Student: One glutamate stands out in this site, meeting the binder through both its backbone and its charge. It belongs to a Roadblock/LC7 domain-containing protein from Methanomicrobiaceae.

The target sequence is MLPEGRGVANLKGPYKELIEFTGEIIAGVSARGPNGEGYLLIEKGTPAVAQYNENGTDLRGNDAIIFFREQPHLEYTVSSYTESELRTVITHSIRNKWLVDYASLPDEDETALSEDEKLDRILRQPGVIAVSSFYEGFPVNSRGNGDFEHVAAIAEDLLRAGAKISDDLEIGLLEQIILETPEGKCILAPFGDLFLVVLTSTGANLGLIRLAIKGVQ

The starting minibinder, 69 residues long, is MRKSYKERRKDIEKLLRKLLAAHGIDVKGKTVKVVEIPADSNFQGPKNLDPKIIRVSLYAPDNAKVLGQ

Here is the predicted structure of the unmutated complex.
């Protein structure tokens, strides 16, 4: 049915590496995962055909590409195709509705959470009053209710004191600082090239909030 | 020198008390406590902190081997 082509490589890894590897060729690709198998036709780094069957669920075209983008580790067997083999695959794929509509395929960047969405996810956690990113004592992006300039100043001073405290107590590089007062709580954590400060009520579940913070890193 | 861990922690608590007071946090009549917690801990503090306690929790890798290795 599908052409064998000329074997080029066996890759195990993310879809992005497959796309980069196939940038200069017409590639027929067999994909294999723990729960299924599939096929791609990639024309010089642009997917044209895709299919994946996972536990009897058949993903086709754009739906298959979205699935491949989400997989950190699949086994890809890459074969180089001639133009004649390309036409054979296209004809077969029309019949089976495997064609990728690349123009309507979301960009990979559109599937990543924006900074605003990351802050909003943390803000939704029970007991969270406000969330702010900050840099060198200045708020950058904020959600919720708070005096963000004052909060960022406290947070920066706590971070600077933390480096000194870490050295003095020989406890290593701090990953988080949590301040708890009778009036509320404050969590400081890394956030890309910035830092994140989260203000909470006294009753907030810090364990759940810490998990939410880790989930948006 | 000869400063014990307990003495060093008390010095740090005094430093943090000054820092928090400078930012307008009400430290009067309260005790500032510093606690070290492993970064991979699922530790959850008490839901209702004693109103006379201000706690600063420091999440860091466990032990000096992590720092040197």
């Amino acid at each position: 049915m599908l052409p064998e082509g000329r074997g080029v490589a066996n890759l195990k890894g993310p879809y992005k590496e497959l796309i980069e590897f196939t940038g200069e060729i017409i590639a027929g690709v067999s994909a294999r995962g723990p729960n299924g198998e599939g096929y791609l036709l990639i024309e010089k780094g642009t997917p044209a055909v895709a299919q994946y069957n996972e536990n009897g669920t058949d993903l086709r075209g754009n739906d298959a590409i979205i699935f491949f983008r989400e997989q950190p580790h699949l086994e890809y067997t890459v074969s180089s195709y001639t133009e004649s083999e390309l036409r054979t695959v296209i004809t077969h794929s029309i019949r089976n509705k495997w064609l990728v509509d690349y123009a309507s395929l979301p960009d990979e960047d559109e599937t990543a959470l924006s900074e605003d969405e990351k802050l909003d996810r943390i803000l939704r956690q029970p007991g969270v009053i406000a969330v702010s990113s900050f840099y060198e004592g200045f708020p950058v992006n904020s959600r919720g209710n708070g005096d963000f300039e004052h909060v960022a100043a406290i947070a920066e001073d706590l971070l600077r004191a933390g480096a000194k405290i870490s050295d003095d107590l020989e406890i290593g590089l701090l990953e988080q600082i949590i301040l708890e007062t009778p009036e509320g709580k404050c969590i400081l954590a890394p956030f890309g090239d910035l830092f994140l400060v989260v203000l909470t009520s006294t009753g907030a579940n810090l364990g759940l909030i810490r998990l939410a913070i880790k989930g948006v890193q | 020198m000869r400063k014990s861990y307990k003495e060093r922690r008390k010095d740090i608590e005094k430093l943090l008390r000054k820092l928090l007071a400078a930012h307008g946090i009400d430290v009067k009549g309260k005790t500032v406590k510093v606690v070290e917690i492993p970064a991979d801990s699922n530790f959850q503090g008490p839901k209702n902190l004693d109103p006379k306690i201000i706690r600063v929790s420091l999440y860091a890798p466990d032990n000096a081997k992590v720092l040197g290795q």

How do they fit together?

Tutor: That glutamate, E180, lies on a target strand that pairs with the binder's second strand. The binder's first helix rests against a neighbouring target helix. All structures and outcomes here are computed, not measured.

Student: What does S57D+L58K do in the second strand?

Tutor: It brings a large predicted loss. In the parent, S57 pairs its backbone with target I178, while L58 nestles against target I171, L174 and I177. The mutant cannot be placed reliably. Charges probably suit this greasy surface poorly, but neither mutation can be blamed alone.

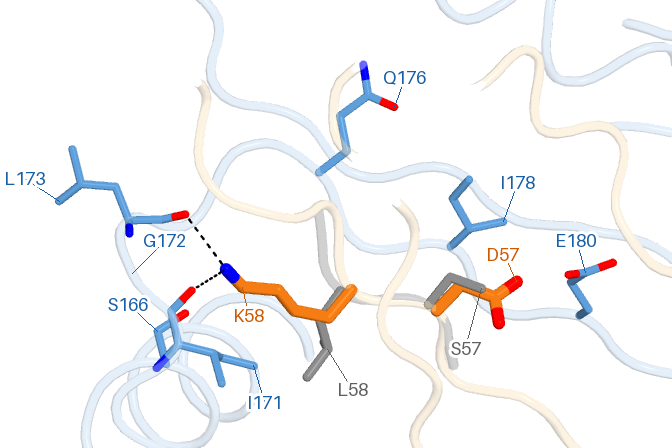
S57D+L58K near target I171, Q176 and I178, with old side chains gray, new ones orange and target residues blue. Each close-up shows one of several predicted models, with close polar atoms joined by dashes; only those that persist from model to model count as bonds in the text.

Student: And R8N, in the first helix?

Tutor: The score is about level. R8 hydrogen-bonds to the backbone of target D168, which the shorter asparagine only grazes, so that bond seems dispensable.

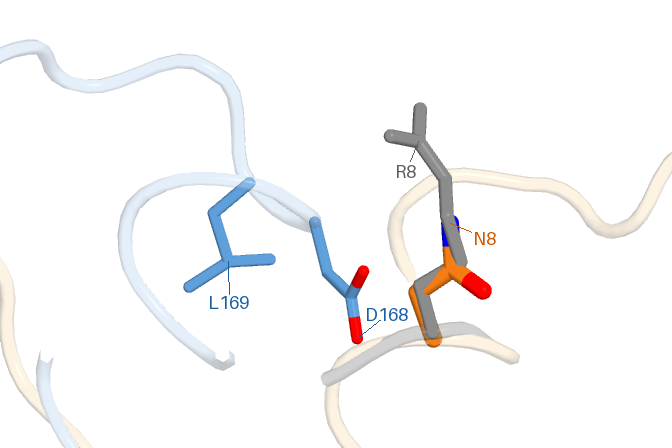
R8N beside target D168 and L169, with the parent laid onto the new pose.

Student: What about L16F, further along?

Tutor: Predicted binding hardly moves. Phenylalanine keeps leucine's contact with target I165 and reaches L158 and A161 too. Contacts elsewhere come and go, with no net benefit.

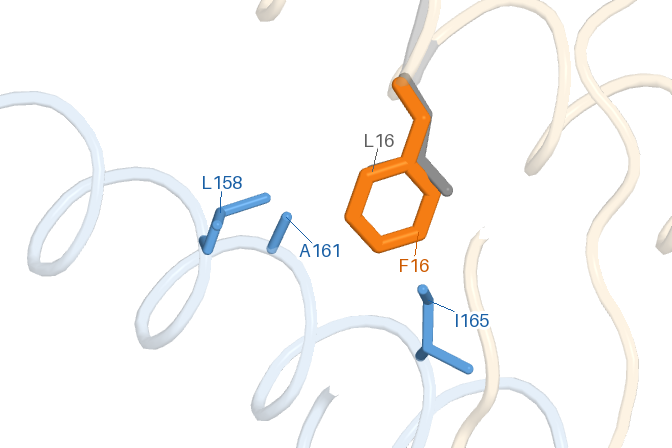
L16F with target L158, A161 and I165.

Student: How does H23K+L49I fare?

Tutor: It is predicted to bind worse. At helix position 23, lysine trades histidine's hydrogen bond to target D157 for a salt bridge and loses touch with target A153. Loop residue 49 meets target E180 either way. The ring may fit better than a flexible chain, though the mutations are not separated.

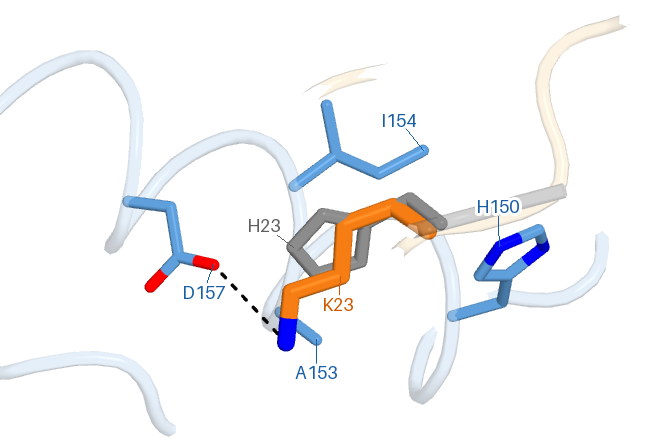
H23K among target H150, A153, I154 and D157.

Student: And I54T, on the second strand?

Tutor: That is a predicted loss. I54 rests on target T181, whereas threonine only skims L179 through T181. The smaller, polar side chain probably gives up useful packing.

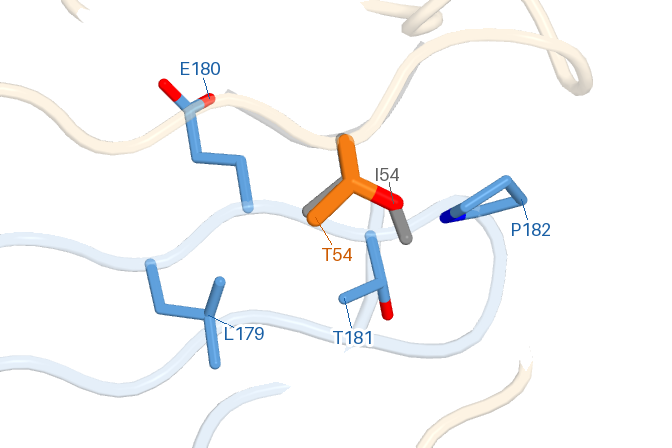
I54T opposite target L179, E180, T181 and P182.

Student: What happens with Y59F?

Tutor: It gives a predicted gain and becomes the parent. Both rings lie against target Q176, I178 and R210, with backbone bonds to E175 and Q176. Binder F43 now reaches target I178 as well. Removing the hydroxyl may favor this nonpolar cluster, although position 59's own contacts do not explain the gain.

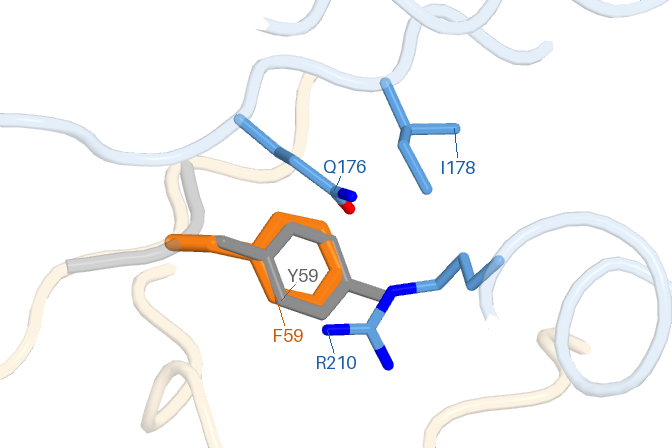
Y59F against target Q176, I178 and R210.

Student: What does R55M do opposite the glutamate?

Tutor: It roughly ties with the parent. Methionine keeps the backbone bond to target E180 but loses arginine's salt bridge and packing, suggesting that those add little.

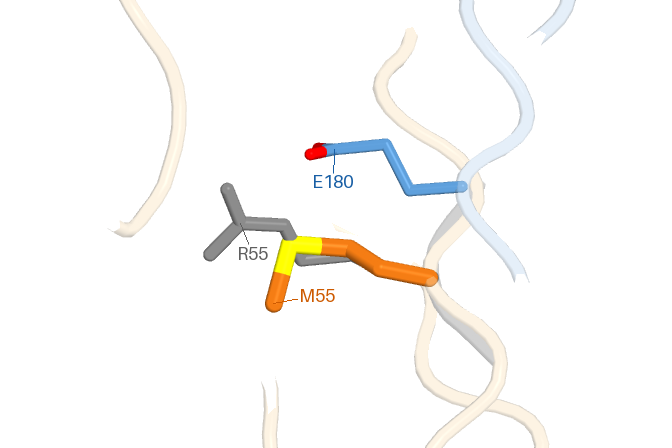
R55M beside target E180.

Student: How about E36P+S57Y?

Tutor: This design is superior by the score, and both mutations carry forward. Y57 retains serine's backbone bond to target I178, then adds packing against I178 and E180 and a hydrogen bond to E180. On the binder's first strand, proline loses the contact E36 makes with target I171. Tyrosine looks the likelier contributor, but no design isolates it.

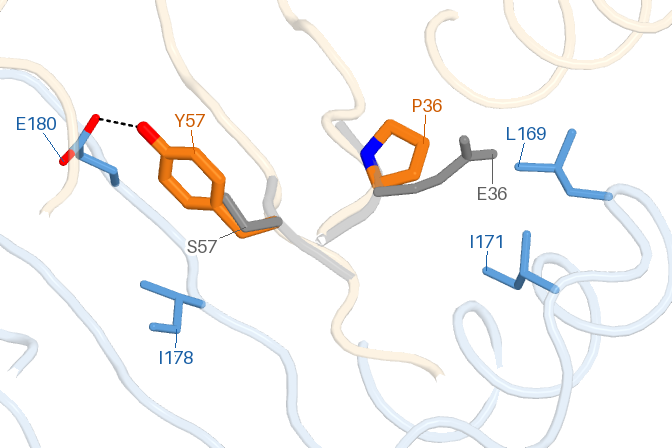
E36P+S57Y with target L169, I171, I178 and E180.

Student: What comes of R9K+I12A+I53E+N63A?

Tutor: It is predicted to bind better, so all four join the parent. In the helix, A12 keeps isoleucine's contact with target I165 but lets go of L169, and binder L15 now meets I165 too. Positions 9 and 53 stay marginal, and loop position 63 still touches target I171. Alanine might let the helix settle differently, but the contacts offer no clear cause.

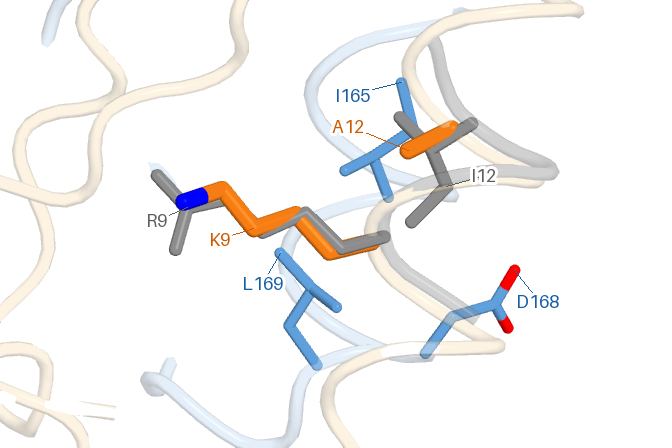
I12A and R9K near target I165, D168 and L169.

Student: And L19V+A60F?

Tutor: That pair is inferior by the score. Helix residue L19 covers target D157 and L158, while valine reaches only D157. Strand position 60 still meets target I171, but binder P61 loses target G172, and binder D62 loses its backbone bond and packing with I171. Either a shorter reach at 19 or crowding at 60 could be responsible.

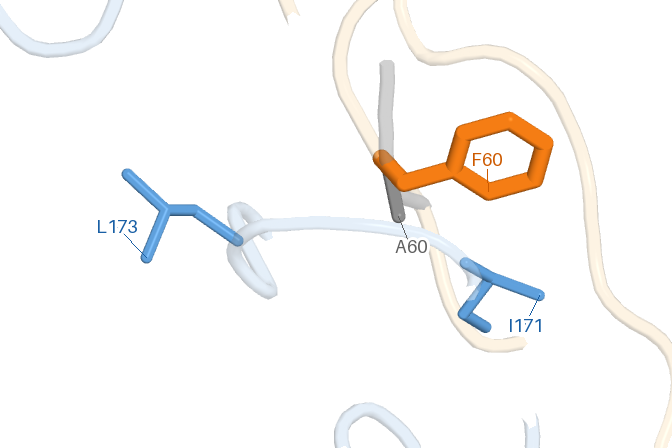
A60F beside target I171 and L173, with the parent laid onto the new pose.

Student: What does F59L do?

Tutor: Predicted binding stays much the same, and the parent keeps F59. Leucine preserves the backbone bonds and the packing against target Q176 and I178, though it misses R210. An aromatic ring appears optional here.

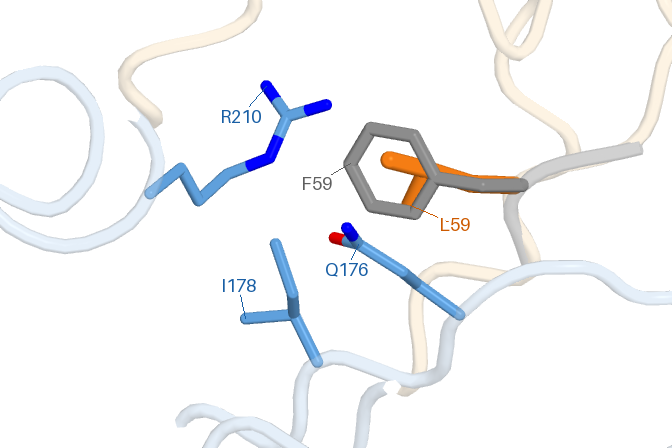
F59L with target Q176, I178 and R210.

Student: How does R2K+L16H+L19K+I25S compare?

Tutor: It shows a predicted loss. H16 lies against target A161 and I165, and K19 keeps target D157 but loses L158. In the binder's loops, K2 gains a salt bridge to target E170, while position 25 has no lasting contact either way. Making two helix leucines polar is a plausible cost, though the four effects are entangled.

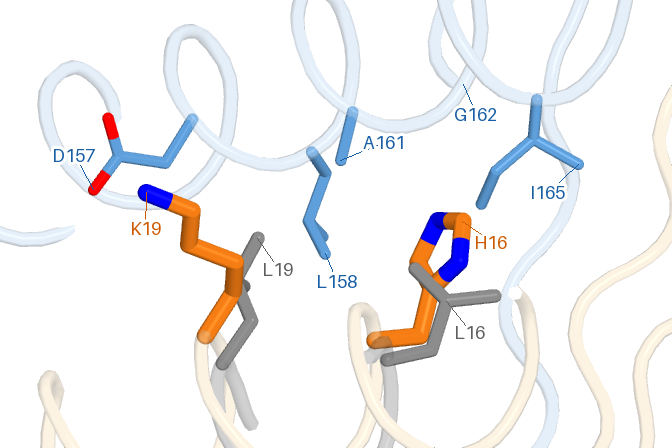
L16H and L19K facing target D157, L158, A161 and I165.

Student: What about Q44L+E53I?

Tutor: There is no appreciable predicted change. Loop residue Q44 only brushes target N205 through G207, and leucine finds no steady partner. Strand position 53 stays at the fringe, near target E180 and P182. Hydrophobic side chains presumably have little to cover there.

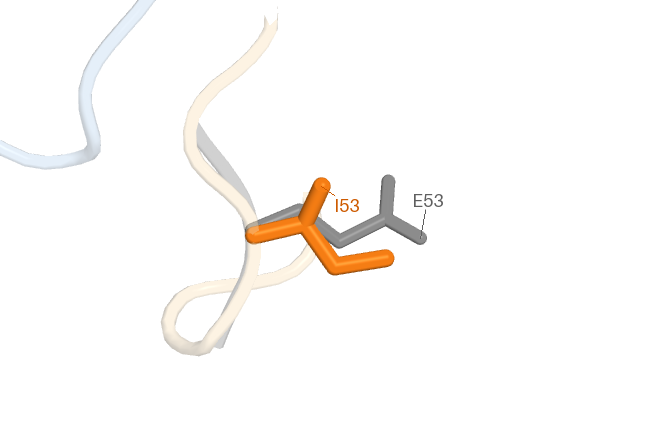
E53I, with no target residue close enough to be drawn.

Student: And A12S+L58F?

Tutor: By the score, it is about even with the parent. Serine touches target I165 as alanine does. F58 keeps leucine's contacts with target I165, L174 and I177 and adds G162, so this patch seems to accept a larger hydrophobe without rewarding it.

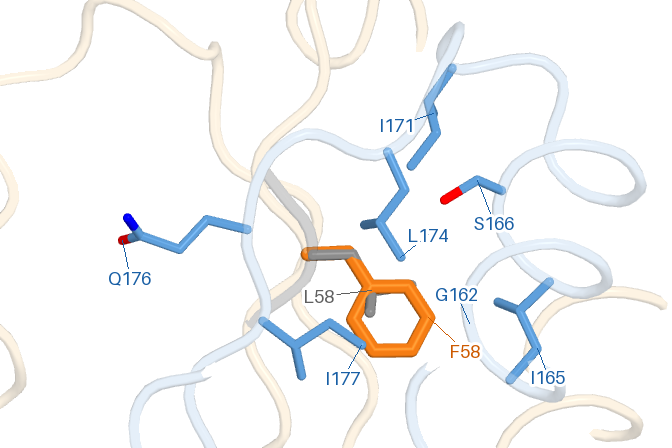
L58F among target G162, I165, L174 and I177.

Student: What happens with D50S+R55F+A60G+P61I?

Tutor: It is predicted to bind far worse. In the parent, D50 grazes target P182, R55 pairs with target E180, A60 meets target I171, and P61 sits against target G172 and E175. The mutant has no trustworthy pose to compare. Adding glycine and removing proline could loosen the strand's end, but that is conjecture.

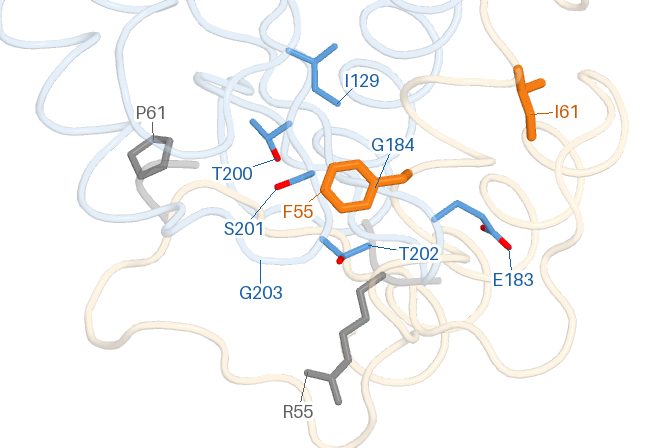
P61I and R55F with target residues including I129, E183 and T202, the variant laid onto the parent's pose.

Student: Which design comes out best overall?

Tutor: The one carrying R9K+I12A+E36P+I53E+S57Y+Y59F+N63A. It is predicted to bind far better than the start, and its interface is modelled with confidence.

Its sequence is MRKSYKERKKDAEKLLRKLLAAHGIDVKGKTVKVVPIPADSNFQGPKNLDPKEIRVYLFAPDAAKVLGQ

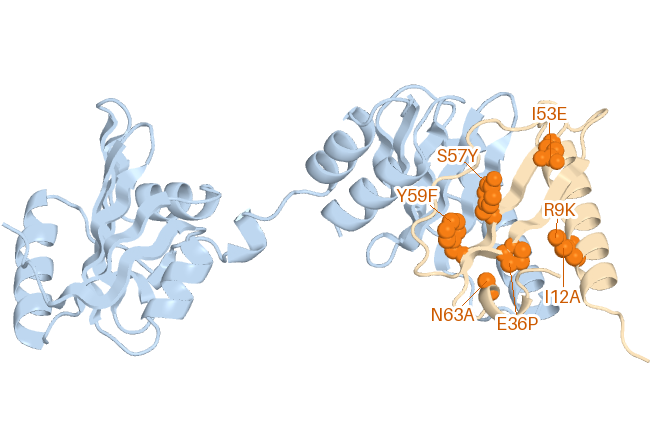
The final complex, with the target pale blue, the binder pale orange and side chains that differ from the start as orange spheres.

Student: So what does this target want from a binder?

Tutor: The predictions favor a strand whose positions 55, 57 and 59 pair with the target backbone between E175 and E180. Along it, they favor isoleucine over threonine at 54, leucine or phenylalanine at both 58 and 59, and probably tyrosine at 57, which offers packing and a hydrogen bond together.

On the binder's helix, they favor leucine or phenylalanine at 16 against target I165, with L19 and H23 retained near target D157. Position 12 can be small, and the arginines at 8 and 55 appear replaceable.

The cautions come from combined mutations, so they are less certain: avoid charges at 57 and 58, polar replacements for the leucines at 16 and 19, and disturbing A60 and P61 where they meet the target's I171 loop.